# Reshaping a minibinder against a DUF473 protein

The surface this binder covers combines a helical patch, neighbouring strands and a loop bearing leucine and methionine, with charged residues among the nonpolar ones. It belongs to a DUF473 domain-containing protein from Methanomicrobiales. All structures and binding outcomes here are computed, not measured.

Target sequence: MKCAALTSISPDIIKELKSGRPRTIELQSTHNIVTVAEVEPGPDTHIFMTSTDVEDLSPGDAGICVFVLSTSLSMKRVVEFSQGGTMYEERERVSARVQVKFCATSVIKGVYRDGLMKPTKVEVLKSSCYHAG

Starting binder, 85 residues: LSAEEIRKLLYDFLALYVFFMKNAKTLTLNQKRRALNSLKYHYKKITERVSLDTAEMRRVVKEAKEQLDEVARMVAEAEGRGDPN

The two are predicted to dock like this:
Amino acid sequence: MKCAALTSISPDIIKELKSGRPRTIELQSTHNIVTVAEVEPGPDTHIFMTSTDVEDLSPGDAGICVFVLSTSLSMKRVVEFSQGGTMYEERERVSARVQVKFCATSVIKGVYRDGLMKPTKVEVLKSSCYHAG
Amino acid sequence: LSAEEIRKLLYDFLALYVFFMKNAKTLTLNQKRRALNSLKYHYKKITERVSLDTAEMRRVVKEAKEQLDEVARMVAEAEGRGDPN
Repeated sequence: MKCAALTSISPDIIKELKSGRPRTIELQSTHNIVTVAEVEPGPDTHIFMTSTDVEDLSPGDAGICVFVLSTSLSMKRVVEFSQGGTMYEERERVSARVQVKFCATSVIKGVYRDGLMKPTKVEVLKSSCYHAG
Repeated sequence: LSAEEIRKLLYDFLALYVFFMKNAKTLTLNQKRRALNSLKYHYKKITERVSLDTAEMRRVVKEAKEQLDEVARMVAEAEGRGDPN
């Protein structure tokens, strides 16, 4: 079964999650933002997380599966300077946060790239499932 | 352009489009207008930088245009209803 993937996640965050404590993560990449926007939180909803970049995902790569407890998307204004450096433009950009809890260590079995407008998904093999201790 | 650079351009647009569609009922009219203006900006960047050499690129740009037009129509309908700012 294919599941969503959050990529380029700090190794320190992944390590901390393995302790079982839920954590809210601010998502940096637009791939992760689009990915989480398509996930419906719930008690049985889980996704894959890894420190590997989305372009580098391959079978055999390690990561973790997490339950998705909540998601939050918001629109914020950001300032961008022109290449000439004398003007700036304000843009609406999406900010996303996801609350997750460790489920299992896992390894990628397959990577699915169904199109340029579709987030990359993965099939995983779970090694264990932890309860918060 | 690399595949990574193309994906970033497309996802700048796609992230805002997905957000708009999920939150259309709760956004104020001003927020809708601002989202549309930013979507237009992102679409312009796509058309400026992405070449139409392949059928896949042509399909992707066409899909983005259809999404932009959908949002523009939704904003116009919200304006016509007199949705709150």

The binder's first helix lies across target Thr30, Val34 and Val94 and reaches the loop residues Leu116 and Met117. Its second helix meets the strands around Met75 and Glu92, while its third rests against the loop. Each variant makes one edit to the incumbent, the best binder so far.

## Leu14→Tyr

Does Leu14→Tyr make binding tighter or looser? Looser, by prediction, so the incumbent stays. In the first helix, tyrosine keeps leucine's contacts with target Val34 and Met117 and adds a hydrogen bond to Glu38. These contacts do not explain the loss.

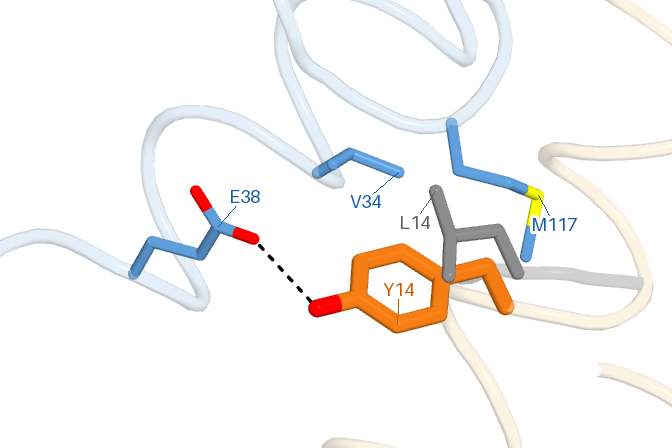
Leu14→Tyr, with the old side chain gray, the new one orange, and target Val34, Glu38 and Met117 blue. Each close-up shows one of several predicted models, with close polar atoms joined by dashes; the text goes by what most predictions agree on, which may be fewer bonds.

## Ala15→Trp

If we make Ala15→Trp, do we lose affinity? Yes, predicted affinity falls steeply, and alanine stays. This small first-helix residue sits against target Val94. With tryptophan, no reliable bound arrangement emerges, perhaps because the large ring has no room.

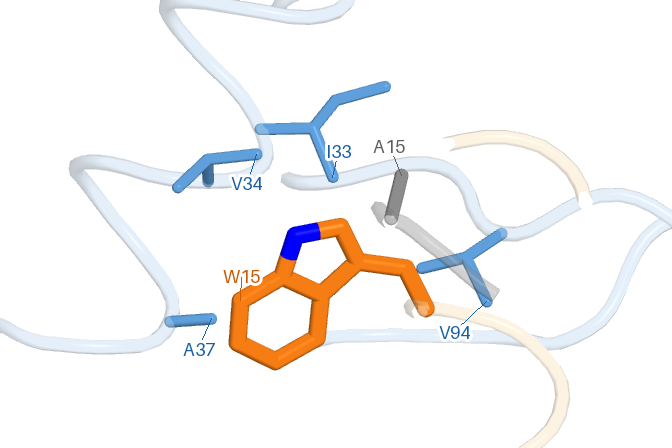
Ala15→Trp with target Ile33, Val34, Ala37 and Val94.

## Ala3→Leu

Does Ala3→Leu favour binding or disfavour it? It favours predicted binding and is carried forward. Alanine, near the start of the first helix, has no lasting target contact. Leucine reaches target Leu116, probably shielding more of that nonpolar side chain from water.

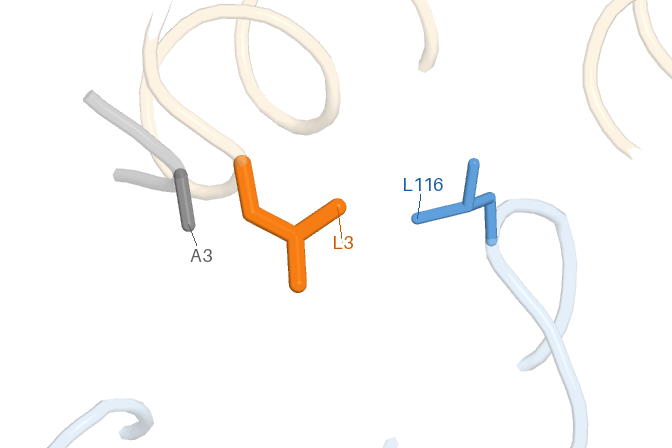
Ala3→Leu with target Leu116.

## Leu10→Asp

Should Leu10→Asp count as a gain in binding? No, the predicted loss is large, and leucine stays. From the first helix, leucine touches target Leu116 and Met117. Aspartate keeps only Met117, and binder Arg7 loses its salt bridge to target Glu55. Placing a charge against this oily loop is probably costly.

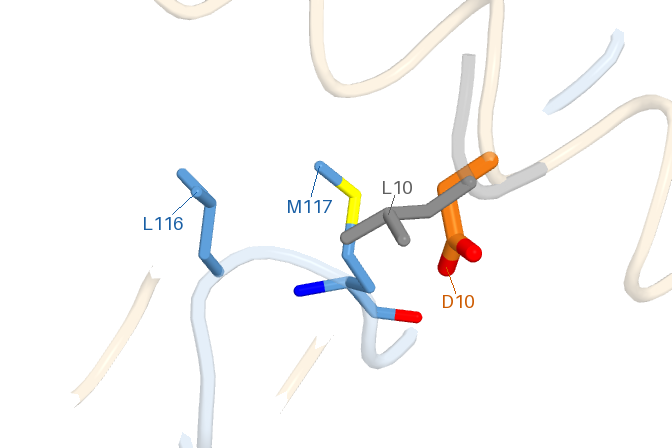
Leu10→Asp with target Leu116 and Met117.

## Leu3→Lys

True or false: Leu3→Lys weakens binding? False; predicted binding is about the same, and Leu3 stays. Lysine only grazes target Leu116, so leucine's closer packing may not be the whole reason for its advantage over alanine.

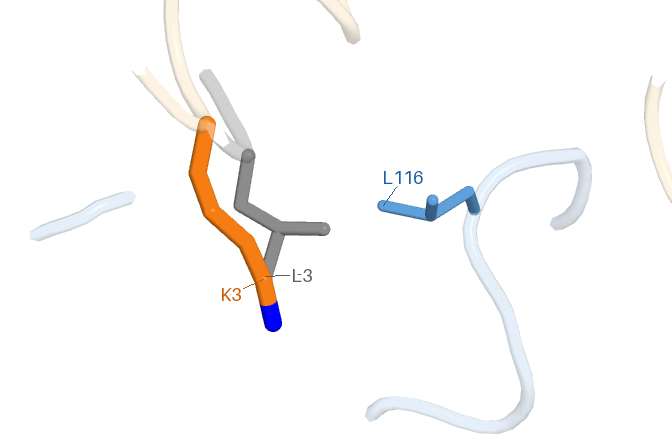
Leu3→Lys with target Leu116.

## Leu14→Thr

Should we worry about Leu14→Thr? Yes, binding is predicted to worsen, so the edit is dropped. Threonine keeps leucine's contact with target Val34 but loses Met117. A shorter, more polar side chain seems a poor bridge between these nonpolar residues.

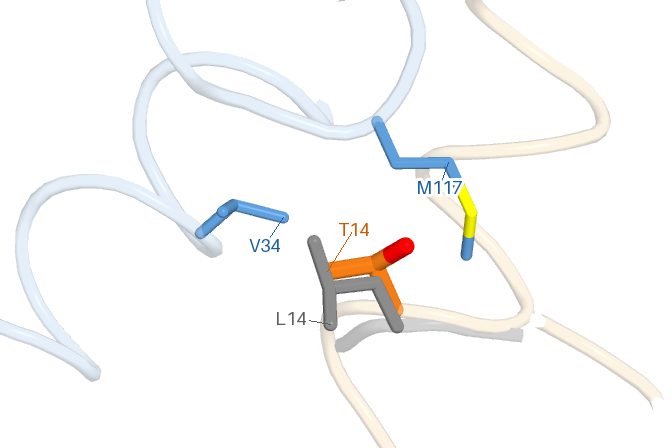
Leu14→Thr with target Val34 and Met117.

## Val60→Phe

Does the Val60→Phe variant bind more tightly or more loosely than the incumbent? Far more loosely, by prediction, and it is set aside. Valine, in the third helix, meets target Leu116 and Met117. Phenylalanine keeps only Met117, which binder Leu10 no longer touches, suggesting that the ring crowds its neighbours.

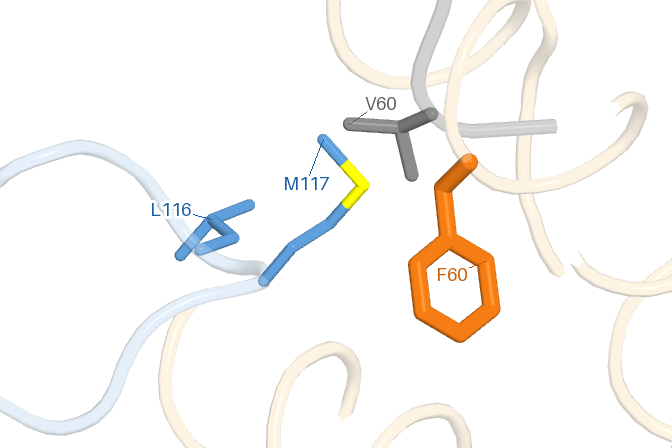
Val60→Phe with target Leu116 and Met117.

## Val60→Ala

Does Val60→Ala cost affinity? No, predicted affinity rises, and this variant becomes the incumbent. Alanine still touches target Leu116 and Met117. Elsewhere, binder Ala15 gains target Ile33, while binder Gln31 and Met57 lose target Met75 and Leu116, respectively. Less bulk may let the helices settle better around the loop.

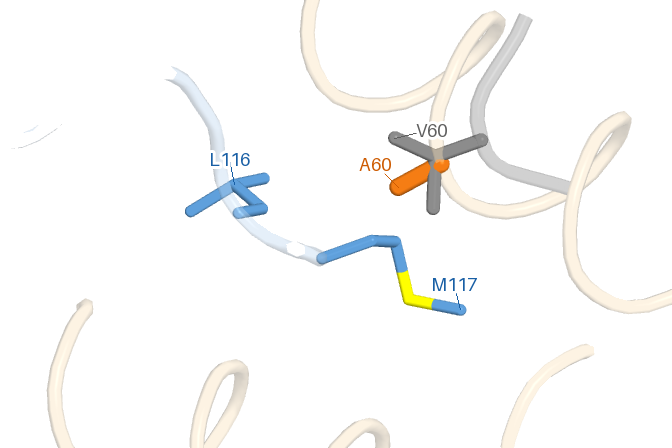
Val60→Ala with target Leu116 and Met117.

## Leu16→Phe

Does Leu16→Phe help binding or hinder it? It is predicted to help, and the edit is kept. In the incumbent, this first-helix leucine touches only target Val94. Phenylalanine also reaches Met75 and Glu92, and its broad ring probably covers the strands better, although binder Leu14 and Ala15 lose target Val34 and Ile33, respectively.

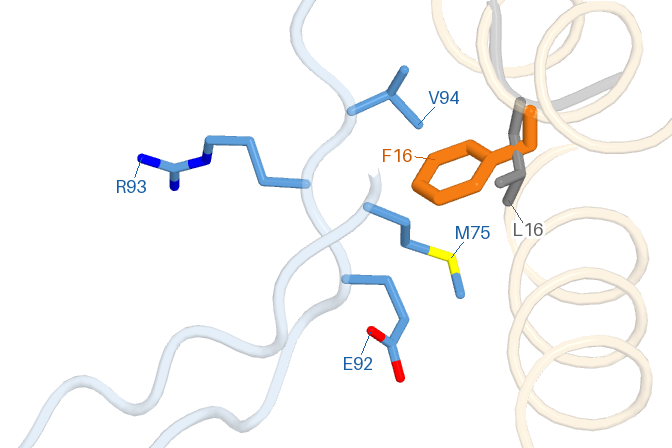
Leu16→Phe with target Met75, Glu92, Arg93 and Val94.

## Lys22→Met

Is Lys22→Met a gain-of-binding edit? No, it is predicted to be neutral, so lysine stays. Late in the first helix, lysine now only brushes target Ala37. Methionine rests against Ala37 and Leu73, but binder Ser38 loses target Glu92, possibly offsetting any benefit.

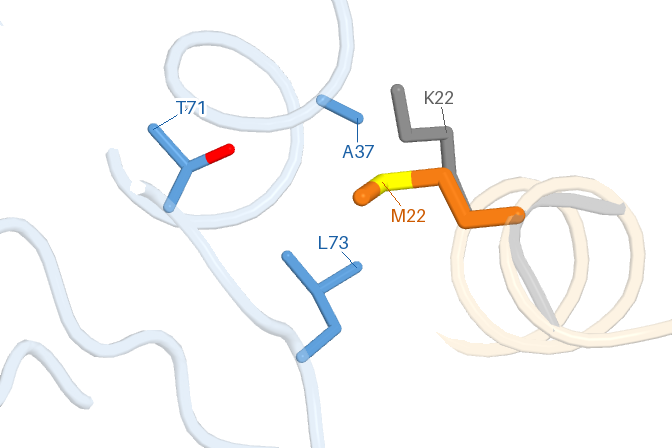
Lys22→Met with target Ala37, Thr71 and Leu73.

## Tyr11→Thr

True or false: with Tyr11→Thr, binding falls below the incumbent's? False; modelled binding holds about level, and tyrosine stays. Threonine keeps this first-helix position against target Thr30 and His31 but gives up Val34 and a hydrogen bond to the Lys118 backbone. A new hydrogen bond from binder Asp12 to target Thr30 may compensate.

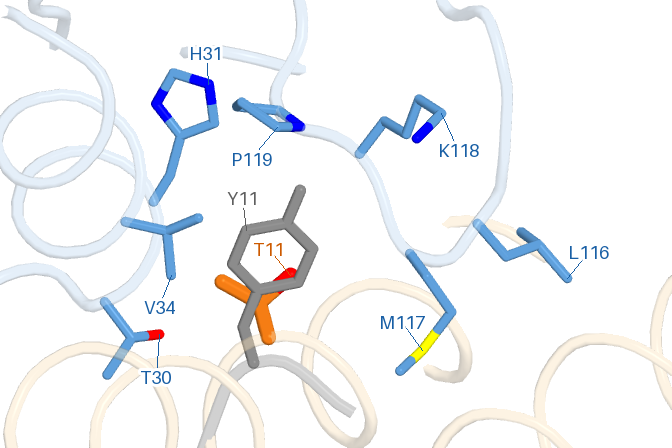
Tyr11→Thr with target Thr30, His31, Val34 and the loop around Lys118.

## Lys22→Leu

Is Lys22→Leu cause for concern? No, it is predicted to leave binding much the same, and the incumbent stands. Leucine lies against target Ala37 and Leu73, where lysine merely skims Ala37. As with methionine, added nonpolar contact brings no clear advantage.

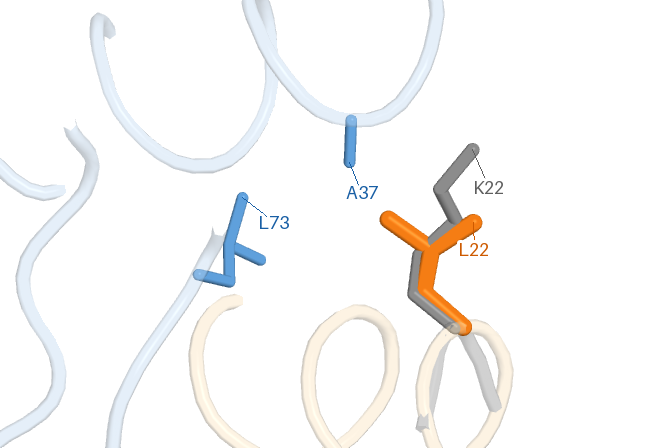
Lys22→Leu with target Ala37 and Leu73.

## Arg7→Phe

Does Arg7→Phe tighten binding or loosen it? Neither, by prediction, so arginine stays. In the incumbent, this first-helix arginine lacks its earlier salt bridge and only grazes target His31 and Leu116. Phenylalanine just brushes Leu116, which binder Leu3 stops touching. Neither side chain appears to be an anchor.

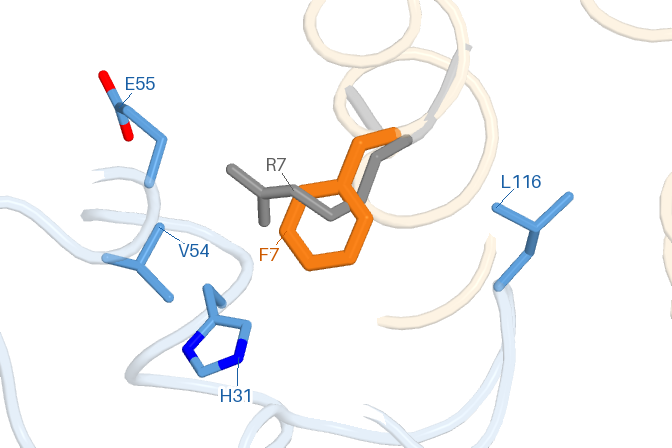
Arg7→Phe with target His31, Val54, Glu55 and Leu116.

## Leu14→Met

If we make Leu14→Met, does affinity fall? No, predicted affinity is kept, and the incumbent is unchanged. Both side chains touch target Met117. Methionine, nonpolar and close to leucine in size, plausibly fills the same role.

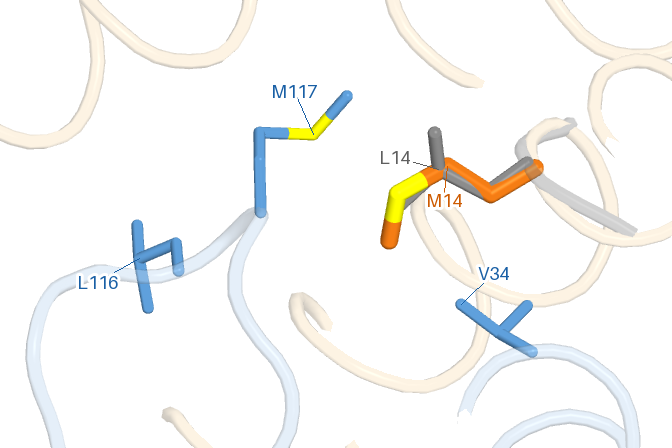
Leu14→Met with target Val34, Leu116 and Met117.

## Ser38→Tyr

Does Ser38→Tyr favour binding or disfavour it? Neither, the prediction suggests, so serine stays. From the second helix, serine touches target Glu92. Tyrosine adds Met75, Arg91 and a hydrogen bond to the Glu92 backbone. However, binder Phe16 trades target Glu92 for Arg93, so the rings may compete for the same surface.

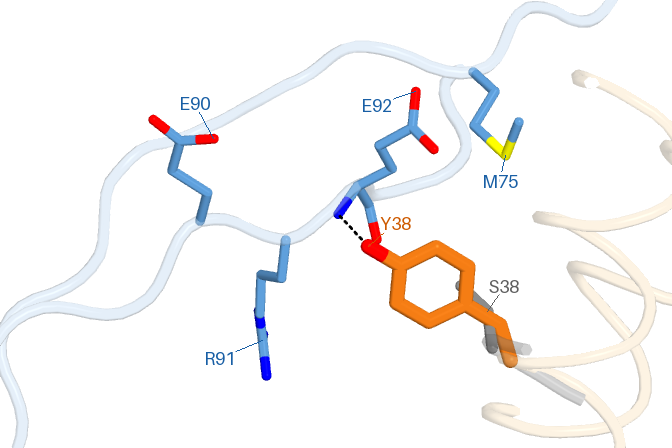
Ser38→Tyr with target Met75, Glu90, Arg91 and Glu92.

## Asn23→Leu

Should we worry about Asn23→Leu? No, binding is expected to stay about the same, and asparagine remains. Either side chain makes only glancing contact with target Leu73, suggesting that this first-helix position lies at the rim of the interface.

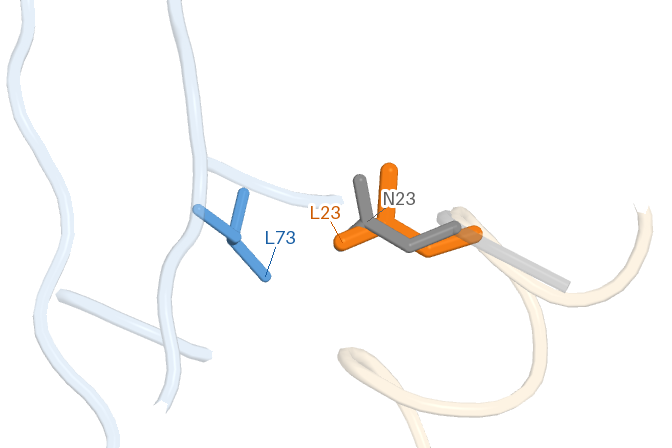
Asn23→Leu with target Leu73.

## Ala3→Leu, Leu16→Phe and Val60→Ala together

The best design carries these three edits. It is predicted to bind far better than the starting binder, and its interface is modelled with confidence.

Final binder: LSLEEIRKLLYDFLAFYVFFMKNAKTLTLNQKRRALNSLKYHYKKITERVSLDTAEMRRAVKEAKEQLDEVARMVAEAEGRGDPN

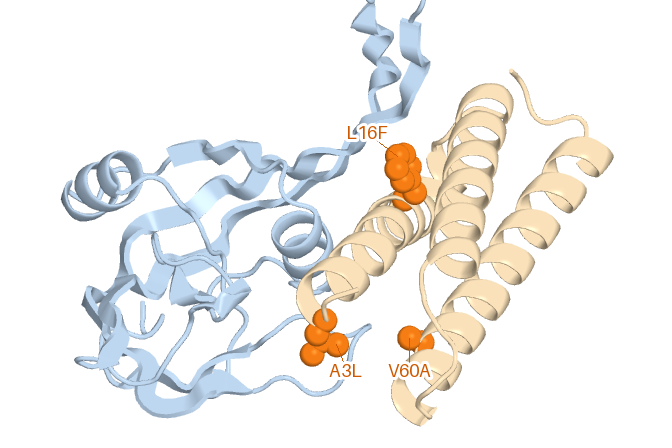
The final complex, with the target pale blue, the binder pale orange and the side chains changed from the start as orange spheres.

## What this target wants from a binder

At the target's Leu116–Met117 loop, the predictions favour nonpolar side chains of well-matched size: leucine at binder position 10, leucine or methionine at 14, and a small alanine at 60. At position 3, leucine improves on alanine, though lysine does about as well as leucine.

On the target's strands, they favour phenylalanine at binder position 16, spanning target Met75, Glu92 and Val94. Binder Phe19 also covers these strands, and binder Arg34 forms a salt bridge with target Glu92, but no variant tests either. The edits tried at binder positions 7, 11, 22, 23 and 38 change little, so extra contact alone does not ensure a predicted gain.

The predictions argue against aspartate at binder position 10, tyrosine or threonine at 14, and large rings at 15 or 60, where space appears tight.